Researcher: The target is a CheW-like domain-containing protein from Verrucomicrobiota.

Target sequence: MSRTHPHRPLPADLRAEWAADIARPPEIAAGREGRQRLLVARVGGDWLGFPPALVSATLPAGAVRRIPHRVSGTIEGLFNADGRIVACVNLERLLKTSPAGSEDGAAARMLILQWRHTQAAVRVRSALGLEEIDLSALQKLRDDASAPLAGVSRGVVMHASRPVVCLDGERLVASLQEAIE

Starting minibinder sequence: SAEAEELRRRVRARKRRARERGMRVVSASELPPEGGSRILSIEIILEFDGERYSVELVLPDREHLRWVLEVLRE

Predicted starting complex, target first:
């Protein structure tokens, strides 16, 4: 009974190579290096731009089973992602995003993030989808911004009249990995 | 367009480098969106040393997805 299981995930270093070549938007010239497509979603009261290569799926938000004797509130529990059980990380707590307003409603989607052999689910309140972001206009987050958020951020840019915090994939992954361990 | 040509060249180069390492593309397909999501993703199945591996990637737009799948399936 060989190969009765779904295929193995590609090792993380190789996945990153494939994502860089396959998922990254084209770079026509150095004069266009500032534009990238990011998955823009609302986490708490902040708009965050996720590198698309890190996002392996989006699913409807759903029940998360609490884990008895968990270490912190950063892990919400376990989420069933189409038959695969993954940790649901509370990004609002991990990154100390701004509080959600009363008009933001409940989380509508789960983003499934993947690196190496690890997946994690994160709740987002709304998702605009893939937006073309002009990273040449990146600015540093203000001094009073959340330190955890700034620590995984490349910076902030105004996009469609919204401040979008553009996440650094490697730093975000490092933060997620630490939270899960 | 110049963007499409860059993307096709980049994907072909990735396939070539993978083949040089003994890895080949078995299949590539679009994954269906979930619940009204506008997120576009593909699954690539690779074979190396008799074992099969999967990678799921989110792509930036429909045109990008079409070009990538076209080249991966060559």
């Amino acid at each position: 009974m060989s190969r009765t299981h779904p295929h193995r995930p590609l090792p993380a270093d190789l996945r990153a190579e494939w994502a860089a070549d396959i998922a990254r938007p084209p770079e026509i010239a150095a004069g266009r290096e500032g534009r990238q497509r990011l998955l823009v979603a609302r986490v708490g009261g902040d708009w965050l731009g996720f590198p698309p290569a890190l996002v392996s799926a989006t699913l409807p938000a759903g029940a998360v089973r609490r884990i008895p004797h968990r270490v912190s509130g950063t892990i919400e529990g376990l989420f069933n992602a189409d038959g695969r059980i993954v940790a649901c990380v509370n990004l609002e707590r991990l990154l100390k995003t701004s509080p959600a307003g009363s008009e933001d409603g409940a989380a509508a989607r789960m983003l499934i993030l993947q690196w190496r052999h690890t997946q994690a689910a994160v709740r987002v309140r709304s998702a605009l989808g893939l937006e073309e972001i002009d990273l040449s206009a990146l600015q540093k987050l203000r001094d009073d911004a959340s330190a955890p958020l700034a620590g995984v951020s490349r910076g902030v840019v105004m996009h469609a009249s919204r401040p979008v915090v553009c996440l650094d994939g490697e730093r975000l992954v490092a933060s997620l990995q630490e939270a899960i361990e | 367009s110049a963007e499409a040509e860059e993307l096709r060249r980049r994907v072909r180069a990735r396939k070539r480098r993978a083949r040089e390492r003994g890895m080949r593309v078995v299949s590539a397909s679009e994954l269906p969106p979930e619940g009204g999501s506008r997120i576009l993703s593909i699954e690539i199945i690779l074979e190396f040393d008799g074992e099969r591996y999967s990678v799921e990637l989110v792509l930036p737009d429909r045109e990008h997805l079409r070009w990538v799948l076209e080249v991966l399936r060559e």

Every structure and every effect on binding here is a model's prediction, with nothing measured.

The first design swaps L40A in a binder loop, where the leucine has no lasting contact with the target. What happens?

Modeller: Predicted affinity rises sharply, and this design becomes the parent. The alanine makes no lasting contact either, but the binder sits differently. Its L31 now meets target S161, and its P32 lies against target R162 and P163. In its first helix, E3 leaves target P26 and I28, and R10 loses a hydrogen bond to the backbone of target R24. The effect seems indirect: a smaller side chain may let the loop settle against the target.

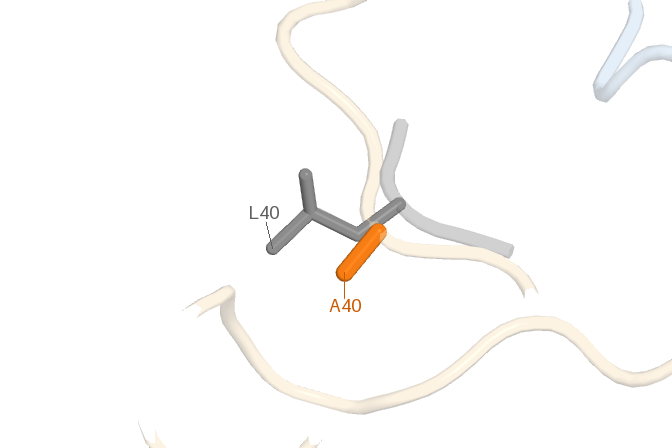
L40A, with the earlier binder overlaid on the new pose, the old side chain gray and the new one orange; target residues, blue in these close-ups, are too distant to appear. In every panel, a dashed line is a polar contact in that particular model; the discussion ignores those that don't recur across predictions.

Researcher: Binder R52, in the third strand, rests against target H7. What does R52I do?

Modeller: The modelled interaction gets much weaker, so arginine stays. The isoleucine touches target H5 and H7, and its backbone pairs with target R8. However, the binder moves: its L31 and P32 lose their hold, while its E3 returns to target P26 and I28. That resembles the starting arrangement, though the local contacts don't explain the move.

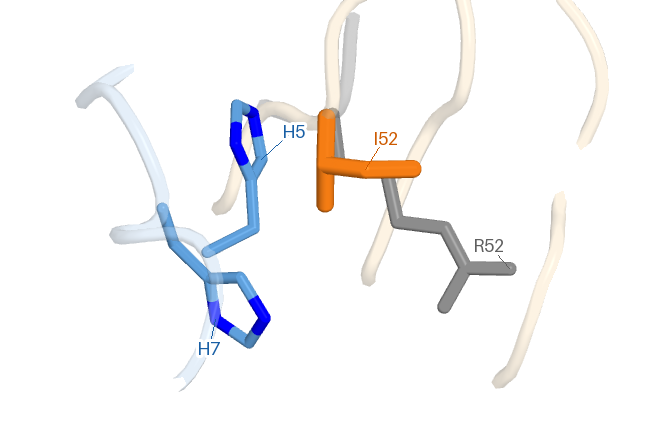
R52I near target H5 and H7, with the parent overlaid on the new pose.

Researcher: And E3A? In the parent, this glutamate in the binder's first helix has no persistent partner.

Modeller: That design is far inferior by the score and is set aside. The alanine nestles against target P26 and A29, and binder R10 regains the backbone of target R24, but binder L31 and P32 come away. A small nonpolar residue here may favor a placement that serves the helix at the loop's expense.

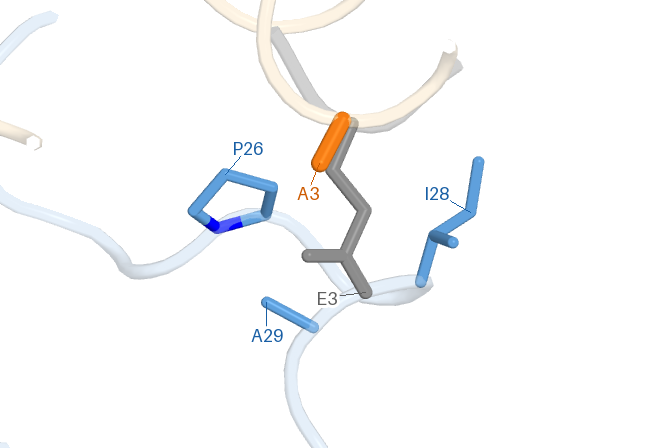
E3A with target P26, I28 and A29, the parent overlaid on the new pose.

Researcher: Binder E34, in the loop, lies against target W47, hydrogen-bonds to it and forms a salt bridge with target R162. How does E34L fare?

Modeller: Predicted binding is greatly reduced, and the parent stands. The model can't place this variant reliably, so there are no new contacts to describe. Leucine could cover a tryptophan ring, but it can neither accept a hydrogen bond nor balance an arginine's charge, and those polar roles probably matter.

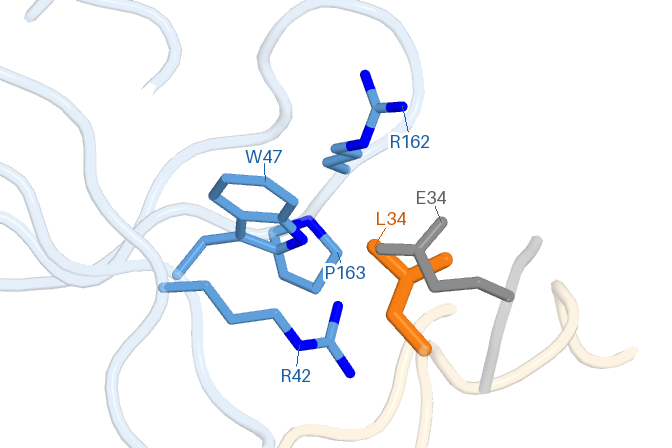
E34L beside target R42, W47, R162 and P163.

Researcher: What about V58I? The binder's valine, in the third strand, touches target V156 and M158.

Modeller: The modelled interaction gets stronger, and V58I joins L40A in the parent. Isoleucine keeps both partners and also reaches target Q139 and V157. Binder R38 and D61 come to rest against target D144, although R38 gives up a hydrogen bond to the backbone of target A145. Isoleucine has valine's strand-friendly branching plus an extra carbon, which likely fills this largely nonpolar patch more fully.

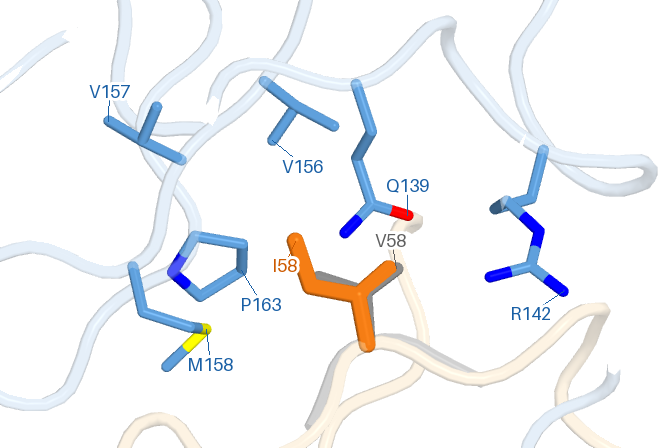
V58I among target Q139, R142, V156, V157, M158 and P163.

Researcher: Binder H64, in the second helix, hydrogen-bonds to the backbone of target I22. What comes of H64Q?

Modeller: Predicted affinity falls steeply, so histidine is kept. Glutamine finds no stable partner. Binder L57 picks up target W18, but binder L59 loses target A23, and binder R38 slips off target D144 and A145. Glutamine can donate hydrogen bonds too, so the rigid ring may be what holds the donor in the right place.

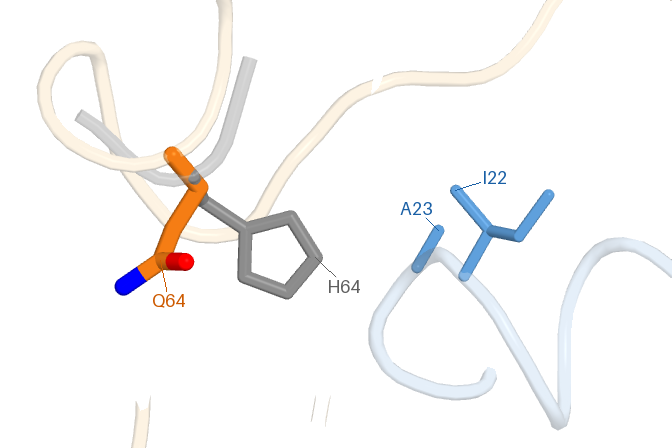
H64Q next to target I22 and A23.

Researcher: In the binder's second strand, S41 sits against target M158 and P163. How does S41A compare?

Modeller: Predicted binding is essentially unchanged, and the parent keeps its serine. Alanine touches the same residues, which suggests that the hydroxyl is dispensable. Some loop contacts drop out at no evident cost, including backbone hydrogen bonds from binder G36 to target S98 and from binder R38 to target D46.

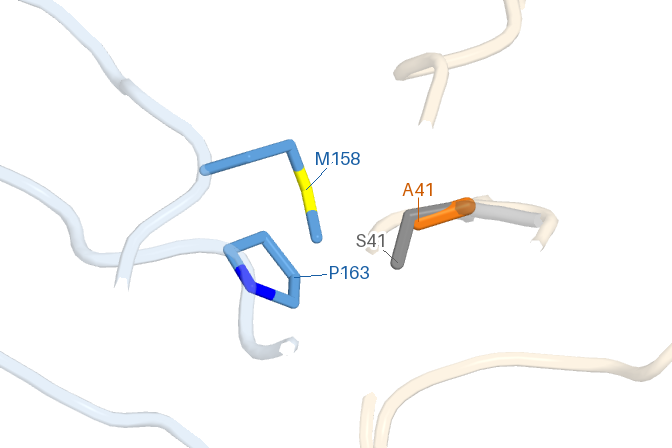
S41A with target M158 and P163.

Researcher: Binder L57, in the third strand, lies along A19, I22 and A23 of a target helix. What is the result of L57K?

Modeller: By the score it is far inferior, and it isn't carried forward. No dependable bound arrangement emerges. That face of the helix is nonpolar, so lysine would presumably have to bury its charge with nothing to compensate for the water it loses.

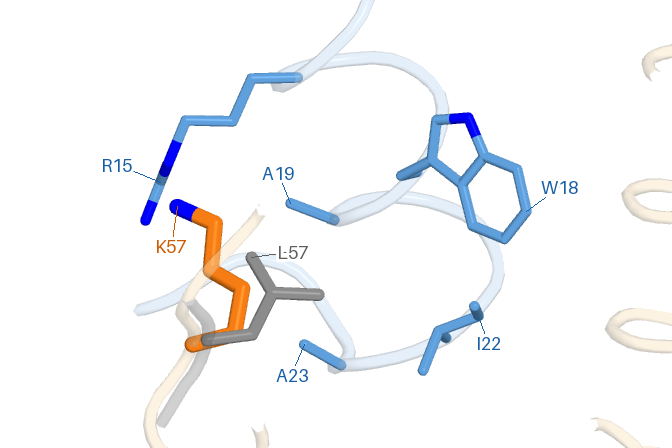
L57K, overlaid on the parent's pose, with target R15, W18, A19, I22 and A23.

Researcher: L46K changes a leucine in the binder's second strand that contacts target L10 and W18. What does the model say?

Modeller: Predicted affinity drops a long way, and leucine remains. Here too the binder's placement is too uncertain to read contacts from. Target L10 and W18 offer a greasy surface that suits leucine, and a charged amine probably disrupts it. The swap might also unsettle the binder's own fold.

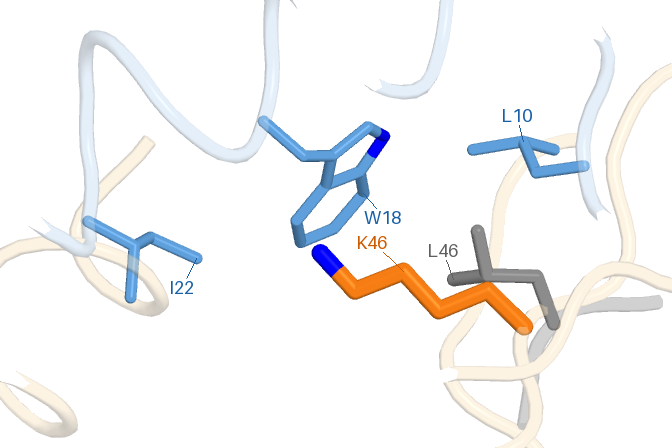
L46K, overlaid on the parent's pose, with target L10, W18 and I22.

Researcher: Binder R38, in the loop, hydrogen-bonds through its backbone to target D46 and S98. Its side chain bonds to the backbone of target K96 and T97, and it touches target D144 and A145. What happens with R38E?

Modeller: The modelled interaction weakens greatly, leaving the parent as it is. The binder repositions, with the glutamate against target L128, binder L31 and P32 released, and binder E3 and E6 back at target P26. Glutamate cannot donate hydrogen bonds to backbone carbonyls as arginine does, which may cost the loop an anchor.

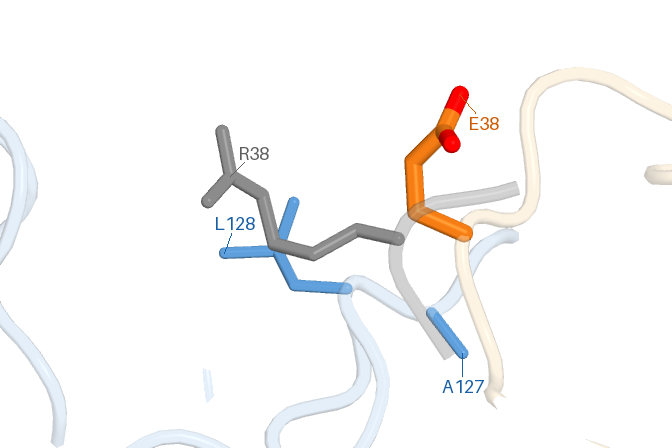
R38E near target A127 and L128, with the parent overlaid on the new pose.

Researcher: And R38K, at the same arginine with the same partners?

Modeller: Predicted binding is again much reduced, so R38 stays. Lysine holds no consistent contact, and the binder makes a similar move toward target P26. Positive charge alone therefore seems insufficient. Both swaps remove arginine's flat guanidinium group, which can donate hydrogen bonds in several directions at once.

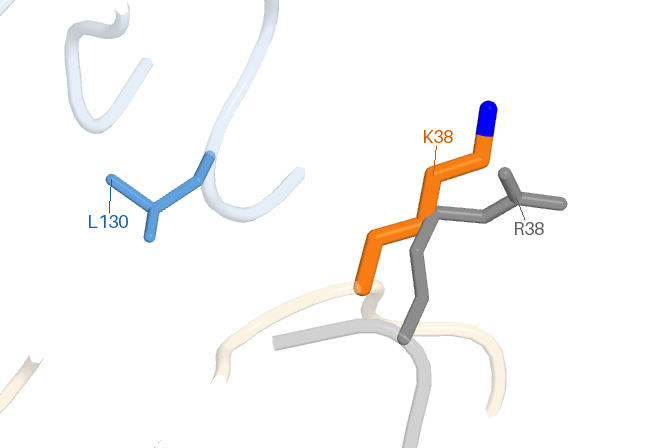
R38K near target L130, with the parent overlaid on the new pose.

Researcher: Binder P32, also in the loop, rests on target R162 and P163. How does P32W turn out?

Modeller: It is far inferior by the score, and proline is retained. Tryptophan still touches target R162 and adds a hydrogen bond to the backbone of target S161, while binder L31 gains target M158. But binder E34 loses its hydrogen bond to target W47 and its salt bridge with target R162, and binder G35 loses its bond to target R42. Replacing a compact, rigid residue with a bulky one probably distorts the loop just beyond it.

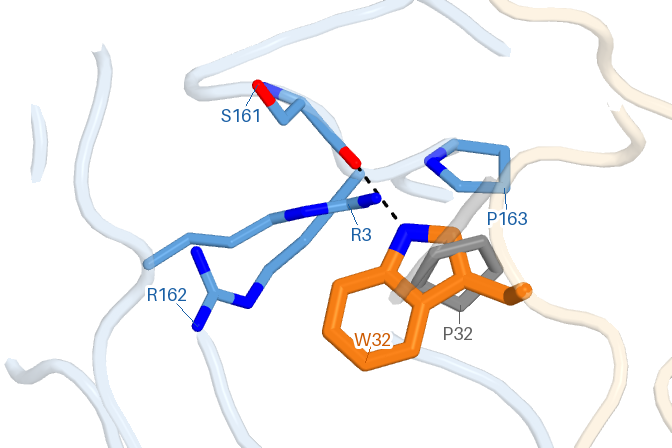
P32W with target R3, S161, R162 and P163.

Researcher: Binder S54, in the third strand, pairs backbone to backbone with target R8 and L10. What about S54D?

Modeller: Predicted affinity holds about level, and the swap isn't adopted. Aspartate makes the same pairing, which needs no particular side chain and likely explains the tolerance. It forms no salt bridge with nearby target R8. Elsewhere, binder L57 gains target R15, while binder R38 and D61 leave target D144.

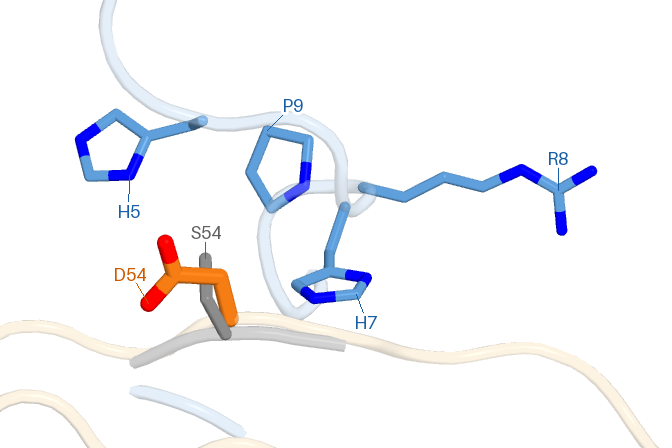
S54D alongside target H5, H7, R8 and P9.

Researcher: The backbone of binder G35, in the loop, hydrogen-bonds to target R42. What does G35Q do?

Modeller: The modelled interaction becomes far weaker, so glycine stays. Glutamine has no settled contact, binder L31 and P32 detach, and binder E3 returns to target P26 and I28. Glycine allows tight turns that other residues resist, and the loop may need one here.

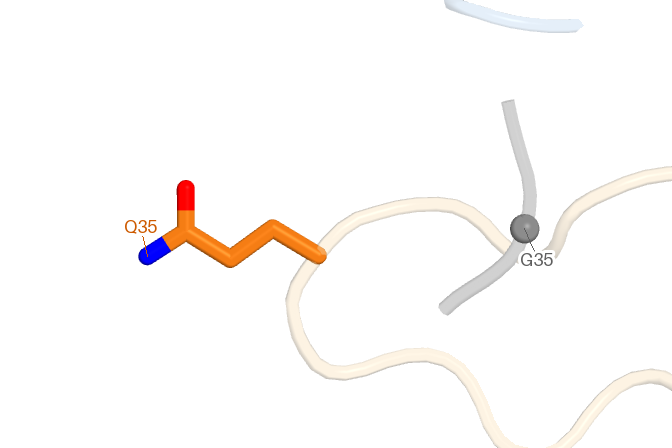
G35Q, with the parent overlaid on the new pose and no target residue near enough to show.

Researcher: How does L57V do, replacing the binder leucine that meets target A19, I22 and A23?

Modeller: Predicted binding is reduced, though less severely than with lysine, and leucine is kept. Valine retains target A19 and I22 but no longer reaches A23. Binder E56 loses its backbone hydrogen bond to target R15, and binder R38 leaves target D144 and A145. Taken with L57K, this suggests that the position needs both nonpolar character and leucine's reach.

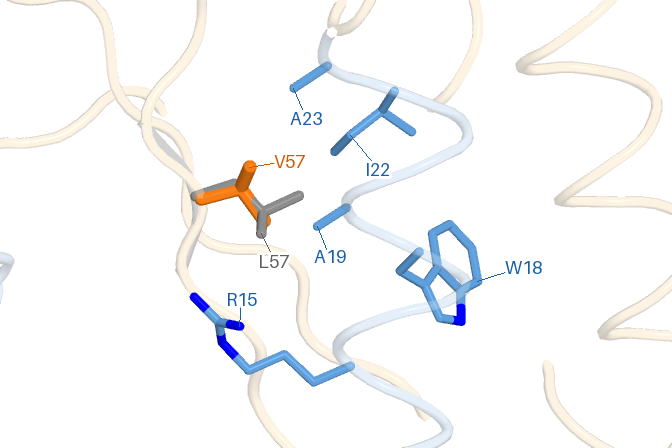
L57V with target R15, W18, A19, I22 and A23.

Researcher: Which design is best overall?

Modeller: The one carrying L40A and V58I. Its predicted binding is far better than the starting design's, and the model is confident about its interface.

Final sequence: SAEAEELRRRVRARKRRARERGMRVVSASELPPEGGSRIASIEIILEFDGERYSVELILPDREHLRWVLEVLRE

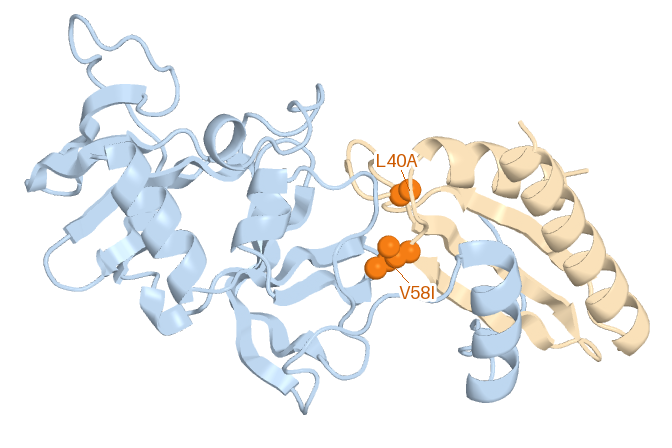
The whole final complex, with the target pale blue, the binder pale orange and the side chains changed by L40A and V58I as orange spheres.

Researcher: So what does this target want from a binder?

Modeller: The predictions favor nonpolar side chains that fit closely: binder L46 against target L10 and W18, binder L57 along target A19, I22 and A23, and binder I58 against target V156 to M158. They also favor binder H64 bonding to the backbone of target I22. In the modelled complex, binder R14, R17 and R21 add salt bridges to target E17 and D21, though no swap probes them.

The binder's loop appears just as important. There the predictions favor a compact proline at 32, glutamate at 34 for target W47 and R162, glycine at 35, arginine at 38 for the backbone of target K96 and T97, and alanine over leucine at 40. Binder positions 41 and 54 each tolerate the swap tried.

They argue against lysine on the nonpolar patches, a shorter side chain at 57, added bulk at 32 or 35, and even the conservative R38K. Binder E3 and R52 are also best kept, since swapping either moves the binder and frees its loop from target S161 to P163, a change that repeatedly accompanies weaker predicted binding.